Target, a DUF3108 domain-containing protein from Maricaulis sp.: MFSSLLSACAAFIWFSSAHAQEVDYLDRIDRERLASGEIHLGLFLNGQRDGSFHLGWQLDGDDIHAFDRSMLASQEIYETMDVRLAANDLSPRSADIRFHAGLDIFEFDVDFEPNSVSNTITTTRPRGEDSTQTLSAPLPDGTLARVTAFILPAIMHLEVGESMRFDWYALLSHGVAQITLSAVERVEIETPAGPFTTTRIELRGGAPENDIFVDTESGDIVRIDVLGQDMSFLKLADD

Starting nanobody (VHH): DVQLVESGGGLVQPGGSLRLSCAASESLSRLNLLAWYRQGPGEQRELVAVINLNIFTDYADSVKGRFTISRDNAKNMVYLLMSNLRPEDTAVYYCNRYGGEPWGQGTQVTVSS

The two are predicted to dock like this:
């Protein structure tokens, strides 16, 4: 009787963490790696080099300043991102994103409050009307910026079987996505920079979804896959 | 200047499905971010789904898992497949470039028993 009730309660308790052991990212941050770092990968579309992904971050007083520059050349996509995060918990303070899609330019001026977001979107078109729109929405406590989901694997030491959950603000849809990062296997991969033994981390819930490969020796991200596409970011050999 | 014309709206039962179409006057391969928006009675227009040239998609929270945006560049068409429709999906639906101005007439979708 008591054993059966404990098994049911244990199953319920273990069900809340059944897929992987859930960890709190605040307890797992390597503060030395958070103080500065970068991810610099070549973008391959359909097996051919077609652009790049460069995300850097550095401590600046009480903030982390994260900056991103990425390009998908054949699709005429170019993005720059400048994000400020609170250094203590990585909560977002602001984001300034410039996104070129063909001849259209989108500028997103995002201001975060503790439980809300304001996003001013400016669209510039050479053969159309320019526009400006401001959108506001409530945010759940602890909502992160999307860029933080790519910084976290580089500043934590997730072991296979561990996972974490958080919400992020989805820029284009002006909504909130529930995100899971899960370290699911150790895998050997090939990149232009050579072979790596990696931990494969599944990023799920957002759009697009990704697999992120962290080198077990350096802790650096050496590969990011975009699910549903023949599109990958790979660590490049030196010039 | 590209014209985008919506069609395929109508009256549908709760739980039903409907596919909206958006016809472009010029090649879709020259347009990158395309989107569906909707405006319900007394509401502001809201984004429903967005798609880029290389099949990246994103959706409003209220429609995730039920709606699918797609594009067929050979036919100059954008589609919105709506499944498991609910009364709160009742709105005029608009197809446009992301961030769009100006707006077309849209197509009315009404979900009621």
């Amino acid at each position: 009787m008591f054993s059966s009730l404990l098994s049911a309660c244990a199953a319920f308790i273990w069900f809340s963490s059944a897929h992987a052991q859930e960890v709190d990212y605040l307890d797992r941050i390597d503060r030395e790696r958070l103080a500065s770092g970068e991810i610099h990968l070549g973008l391959f579309l359909n097996g051919q080099r077609d652009g790049s992904f460069h995300l850097g971050w550095q401590l600046d007083g009480d903030d982390i300043h994260a900056f991103d520059r990425s390009m998908l050349a054949s699709q005429e996509i170019y993005e720059t991102m400048d994000v400020r995060l609170a250094a203590n918990d990585l909560s977002p303070r602001s984001a300034d994103i410039r996104f070129h899609a063909g001849l259209d330019i989108f500028e997103f001026d995002v201001d975060f409050e503790p439980n809300s977001v304001s996003n001013t979107i400016t669209t510039t078109r050479p053969r159309g009307e320019d526009s400006t729109q401001t959108l506001s929405a409530p945010l759940p406590d602890g909502t992160l910026a999307r860029v933080t989901a790519f910084i976290l694997p580089a500043i934590m030491h997730l072991e296979v079987g561990e996972s974490m959950r958080f919400d992020w603000y989805a820029l284009l849809s002006h909504g909130v996505a529930q995100i899971t990062l899960s370290a699911v296997e150790r895998v050997e991969i090939e990149t232009p920079a050579g072979p790596f033994t990696t931990t494969r981390i599944e990023l799920r819930g957002g759009a697009p979804e990704n697999d992120i490969f962290v080198d077990t020796e350096s802790g650096d991200i050496v590969r990011i896959d975009v699910l549903g596409q023949d599109m990958s970011f790979l660590k490049l050999a030196d010039d | 200047d590209v014209q985008l014309v919506e069609s395929g709206g109508g009256l549908v039962q709760p739980g039903g499905s409907l596919r909206l179409s958006c016809a472009a006057s010029e090649s879709l391969s020259r347009l990158n971010l395309l989107a569906w928006y909707r405006q319900g009675p007394g509401e502001q227009r809201e984004l429903v789904a967005v798609i880029n040239l290389n099949i990246f998609t994103d959706y409003a929270d209220s429609v995730k898992g039920r709606f699918t945006i797609s594009r067929d560049n050979a036919k100059n068409m954008v589609y919105l497949l709506m499944s498991n429709l609910r009364p709160e999906d009742t709105a005029v639906y608009y197809c446009n470039r992301y961030g769009g101005e100006p707006w077309g007439q849209g197509t009315q979708v009404t979900v009621s028993s």

The site combined a hydrophobic patch (target Phe99, Ala101, Phe106 and Phe108 on strands, and Leu172 on a loop) with polar residues including Gln75, Arg125, Ser173 and Gln229. Nanobody positions are numbered sequentially, not by an antibody scheme. All structures and binding changes were model predictions, and experiments might show something different.

## Mutant 1

F56G/G99P sent computed binding far below that of the starting design. In CDR2, binder Phe56 had rested against target Leu172 and Pro208, while Gly99 in CDR3 had only grazed the target. The mutant could not be placed reliably. Losing the ring or constraining the backbone with proline may have been responsible, but neither swap was tested alone.

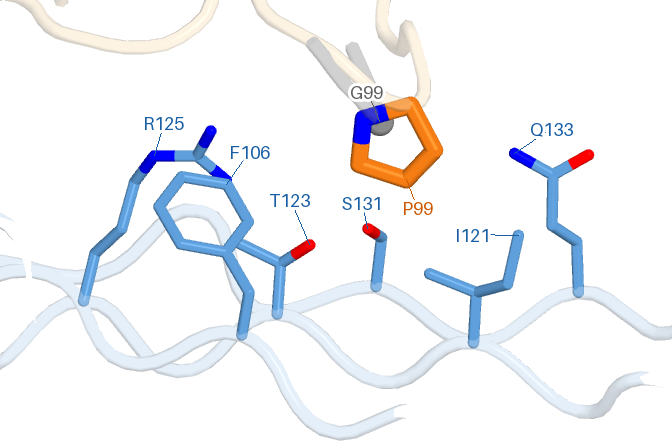
G99P near target Thr123, Arg125 and Ser131, with the old side chain gray, the new one orange and target residues blue. Only one of the repeated predictions is pictured each time, with dashes for its possible hydrogen bonds; the text counts only contacts that most of the models share.

## Mutant 2

With D58T/G100S, computed binding fell steeply. Binder Asp58 had hydrogen-bonded to target Ser173 and touched Ala207, whereas binder Gly100 made little contact. No dependable pose emerged, so a poor fit of branched threonine beside the target loop was only a possibility.

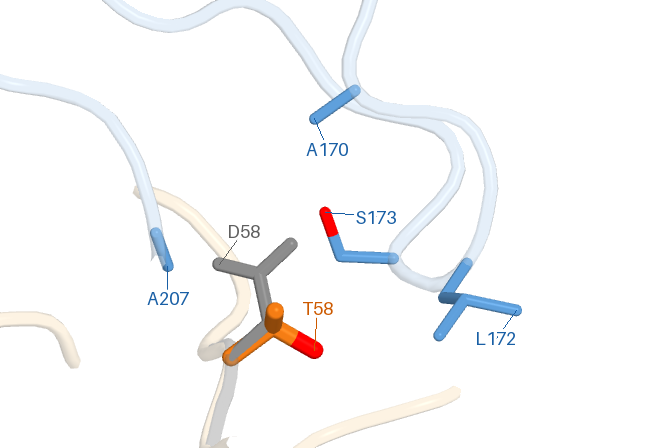
D58T overlaid on the earlier pose, beside target Leu172, Ser173 and Ala207.

## Mutant 3

N32Y/F56S/D58E raised computed binding and became the working design. Binder Glu58 kept the hydrogen bond to target Ser173, added bonds to the backbone of Leu172 and Ser173, and lay against Leu172. Its extra methylene plausibly brought the carboxylate within reach of that backbone.

Binder Tyr32 still touched target Ala101 but lost asparagine's bond to the Gln75 backbone, and binder Ser56 touched only target Pro208. Elsewhere, binder Leu33 reached target Leu172, and binder Asn54 gained hydrogen bonds to target Gln75 and Gln229. No single swap could be credited.

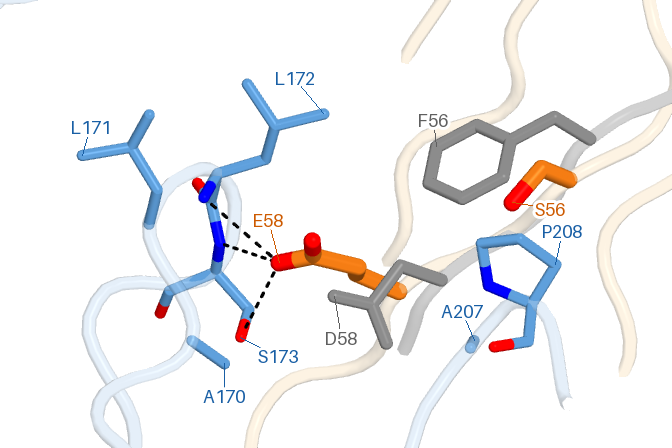
D58E and F56S with target Leu172, Ser173, Ala207 and Pro208.

## Mutant 4

Y98K/G99K/E101R brought computed binding down sharply. Binder Tyr98 had nestled against target Phe106, Phe108 and Leu172 and bonded to the Leu172 backbone, while the backbone of binder Gly99 bonded to target Ser131. The mutant had no trustworthy placement. Removing an aromatic ring from the hydrophobic patch and adding positive charge near target Arg125 were both plausible causes.

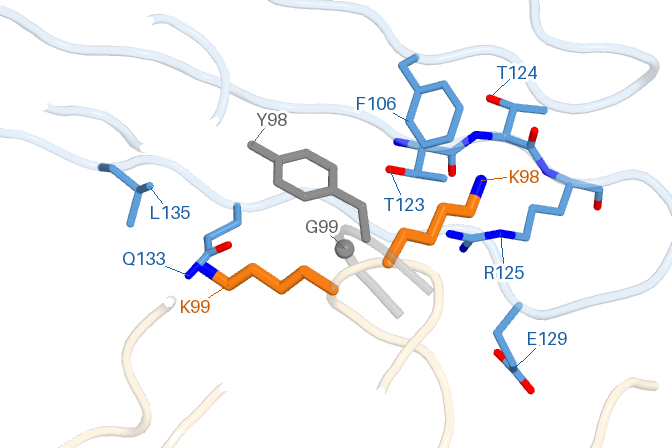
Y98K and G99K superimposed on the earlier pose, near target Phe106, Thr123 and Arg125.

## Mutant 5

After S56G/R97K, computed binding held about level, and the working design stayed. Binder position 56 lost its contact with target Pro208. Binder Lys97 formed a salt bridge with target Glu129 in place of arginine's bridge to Asp104, remaining near the like-charged target Arg125. Either these contacts mattered little or the changes offset each other.

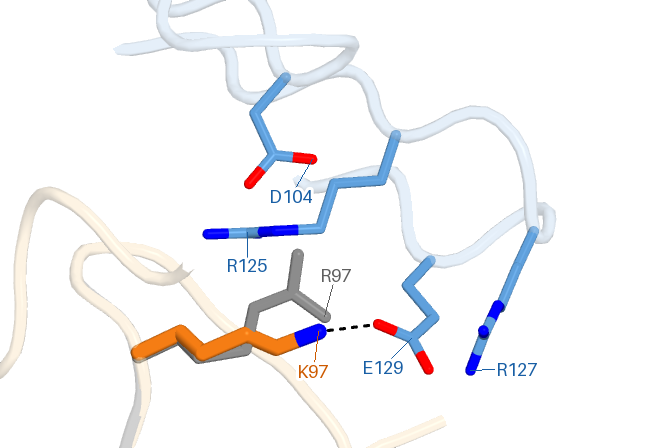
R97K among target Asp104, Arg125, Arg127 and Glu129.

## Mutant 6

L53D/S56N/E58G caused a large drop in computed binding. Binder Asp53 lost leucine's packing against target Gln75, and binder Gly58 had no side chain to bond with target Leu172 and Ser173. Binder Asn54 also lost both hydrogen bonds. Binder Asn56 still met target Pro208, and binder Ile55 gained contact with target Gly228 and Gln229, but this apparently could not cover the losses.

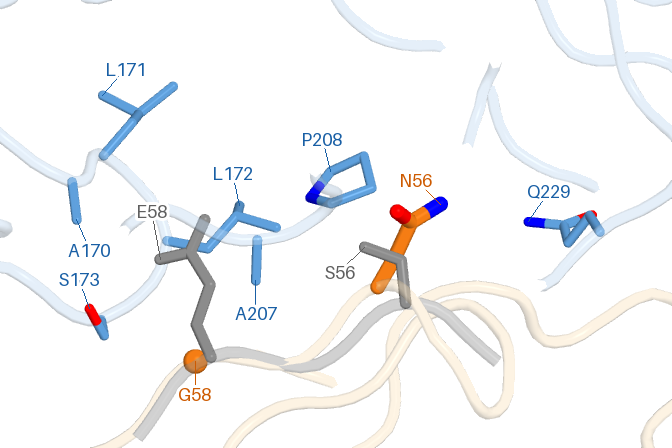
E58G and S56N beside target Leu172, Ser173, Pro208 and Gln229.

## Mutant 7

For N54Y/S56R/Y98R, computed binding went far down. The swaps replaced the binder side chains that had bonded to target Gln75, touched Pro208 and covered Phe106 and Phe108, respectively. With no credible pose, the cause remained uncertain, though arginine at binder position 98, like lysine before it, probably suited the hydrophobic patch poorly.

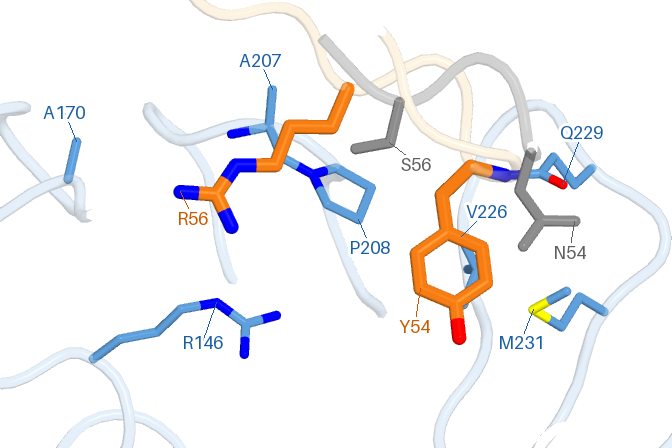
N54Y and S56R near target Pro208, Gln229 and Met231.

## Mutant 8

Y32T/N54I/E58S lowered computed binding greatly. Binder Thr32 added contacts with target Ile77 and Phe99. Binder Ile54 touched target Leu72 and kept its backbone bond to Gln229, but its nonpolar side chain could not bond to Gln75. Binder Ser58 still bonded to target Ser173, without glutamate's hold on the loop backbone. The lost hydrogen bonds may have outweighed the added packing.

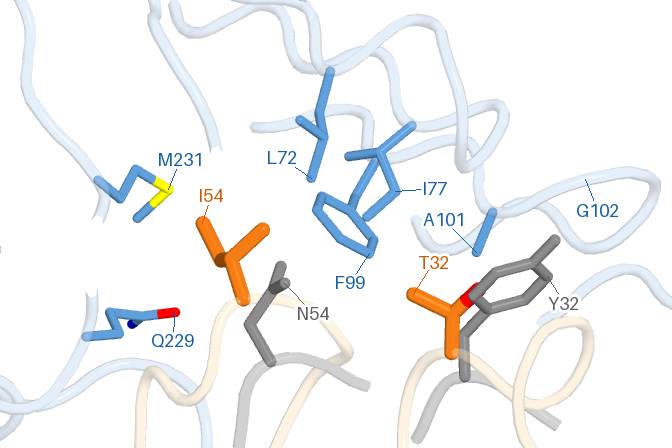
N54I and Y32T with target Leu72, Ile77, Phe99 and Gln229.

## Mutant 9

With I55G/T57A, computed binding went up, and both swaps joined the working design. Binder position 55 had no stable target contact before or after, and position 57 only brushed target Ala207 in either form. Their contacts did not explain the gain, although smaller residues may have let CDR2 settle more easily.

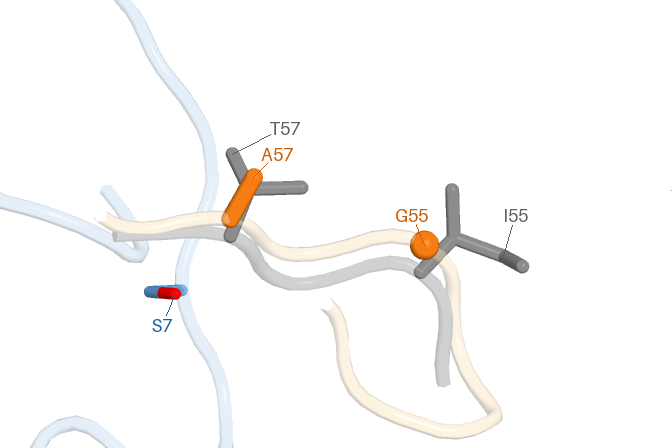
T57A and I55G, drawn with target Ser7.

## Mutant 10

N52E/G99N/G100A left computed binding essentially unchanged and was not kept. Binder Asn99 added hydrogen bonds involving target Ile121, Thr123, Ser131 and Gln133, binder Glu52 reached target Leu172, and binder Ala100 remained marginal. Binder Arg30 gained a salt bridge to target Glu76, while binder Asn54 lost its bond to target Gln75. Polar groups must shed water to pair up, which may be why the richer network brought no net benefit.

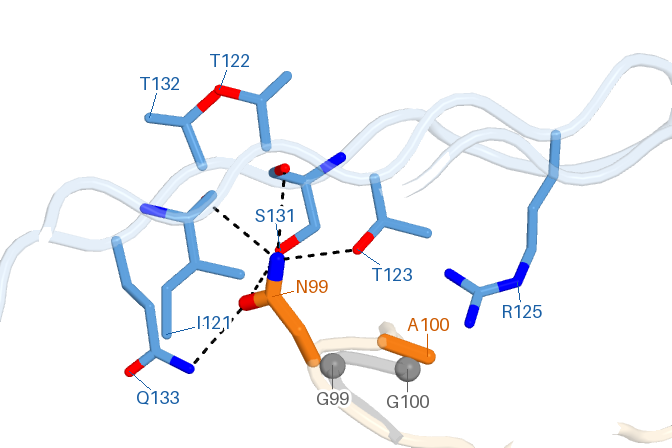
G99N and G100A alongside target Ile121, Thr123, Ser131 and Gln133.

## Mutant 11

L33F/G55R/Y59Q made little difference to computed binding, so the working design stood. Binder Phe33 kept leucine's contacts with target Phe106 and Leu172 and added Phe99, suggesting room for a ring without a clear reward. Binder positions 55 and 59 made little or no contact before or after.

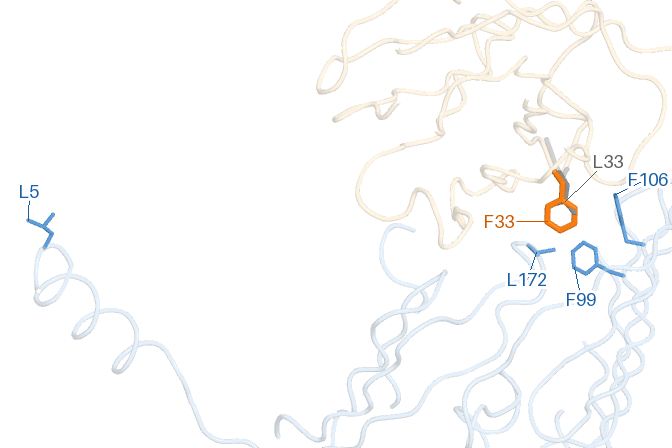
L33F with target Phe99, Phe106 and Leu172.

## Mutant 12

On making Y32L/L53V, computed binding dropped heavily. Binder Leu32 touched target Ile77, Phe99 and Ala101, just as Tyr32 by then did in the working design. The shorter binder Val53 scarcely reached target Gln75, where leucine had packed. Both tyrosine's broad ring and leucine's reach could have mattered, and the pair did not separate them.

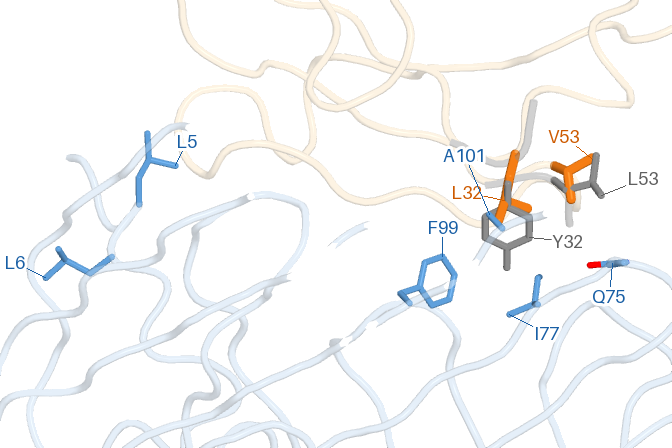
Y32L and L53V near target Gln75, Ile77, Phe99 and Ala101.

## Mutant 13

L33W/N52L/S56L took computed binding down. Binder Trp33 added contacts with target Phe99 and Phe108, while binder Leu52 only skimmed target Leu172. Binder Ser56 had by now been hydrogen-bonding to target Gln229, and leucine exchanged that for packing against Pro208 and Gln229.

Binder Tyr32 left target Phe99 for Glu76 and Gly102, binder Asn54 lost its bond to target Gln75, and binder Arg30 approached the like-charged target Arg127. The added bulk may have displaced useful neighboring contacts.

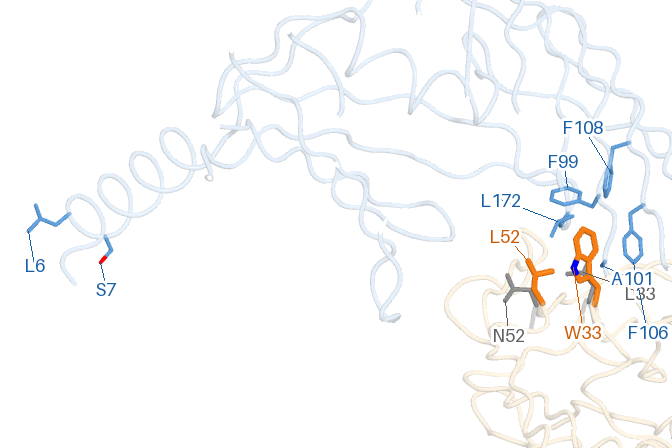
L33W and N52L among target Phe99, Phe106, Phe108 and Leu172.

## Mutant 14

With L28I/E101Q, computed binding stayed about the same, and the swaps were not adopted. Binder position 28 made no lasting contact in either form, and binder Gln101 gained only glancing contact with target Glu129 and Ser131, consistent with both being peripheral.

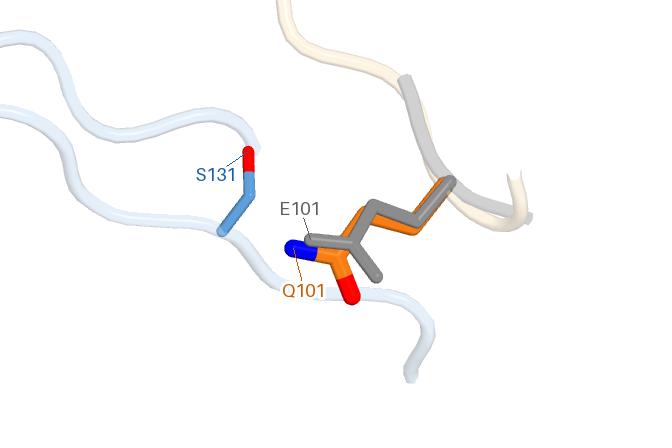
E101Q beside target Ser131.

## Final design

The best design carried N32Y/I55G/F56S/T57A/D58E, from mutants 3 and 9, and its computed binding was far above the start, with a confidently predicted interface.

Final sequence: DVQLVESGGGLVQPGGSLRLSCAASESLSRLYLLAWYRQGPGEQRELVAVINLNGSAEYADSVKGRFTISRDNAKNMVYLLMSNLRPEDTAVYYCNRYGGEPWGQGTQVTVSS

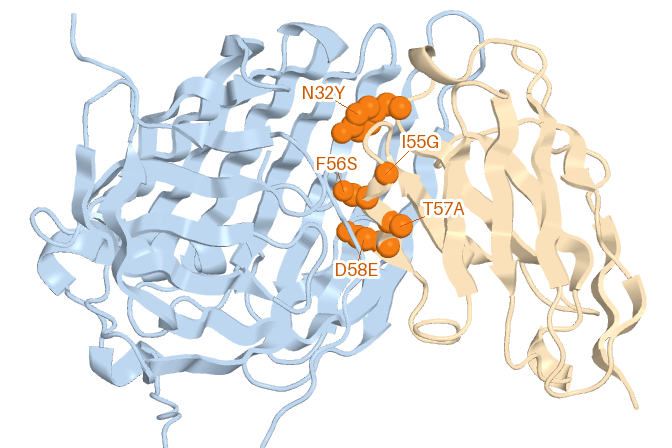
The final complex, with the target pale blue, the binder pale orange and side chains changed from the start as orange spheres.

## What the predictions favored

The predictions favored aromatic and aliphatic cover for the hydrophobic patch: binder Tyr32 on target Ile77, Phe99 and Ala101, binder Leu33 on target Phe106 and Leu172, and binder Tyr98 on target Phe106, Phe108 and Leu172. Around it, they favored side chains with suitable reach: binder Glu58 bonding to the target Leu172–Ser173 backbone, binder Leu53 and Asn54 meeting target Gln75, and binder Ser56 bonding to target Gln229. Small residues at binder positions 55 and 57 helped as a pair.

Changes to avoid in the binder were positive charge at 98, shorter side chains at 53 or 58, loss of Tyr32 or Asn54, and combined bulk at 33, 52 and 56. Each came with other swaps, so these preferences remained inferences. Extra contacts alone did not reliably raise computed binding.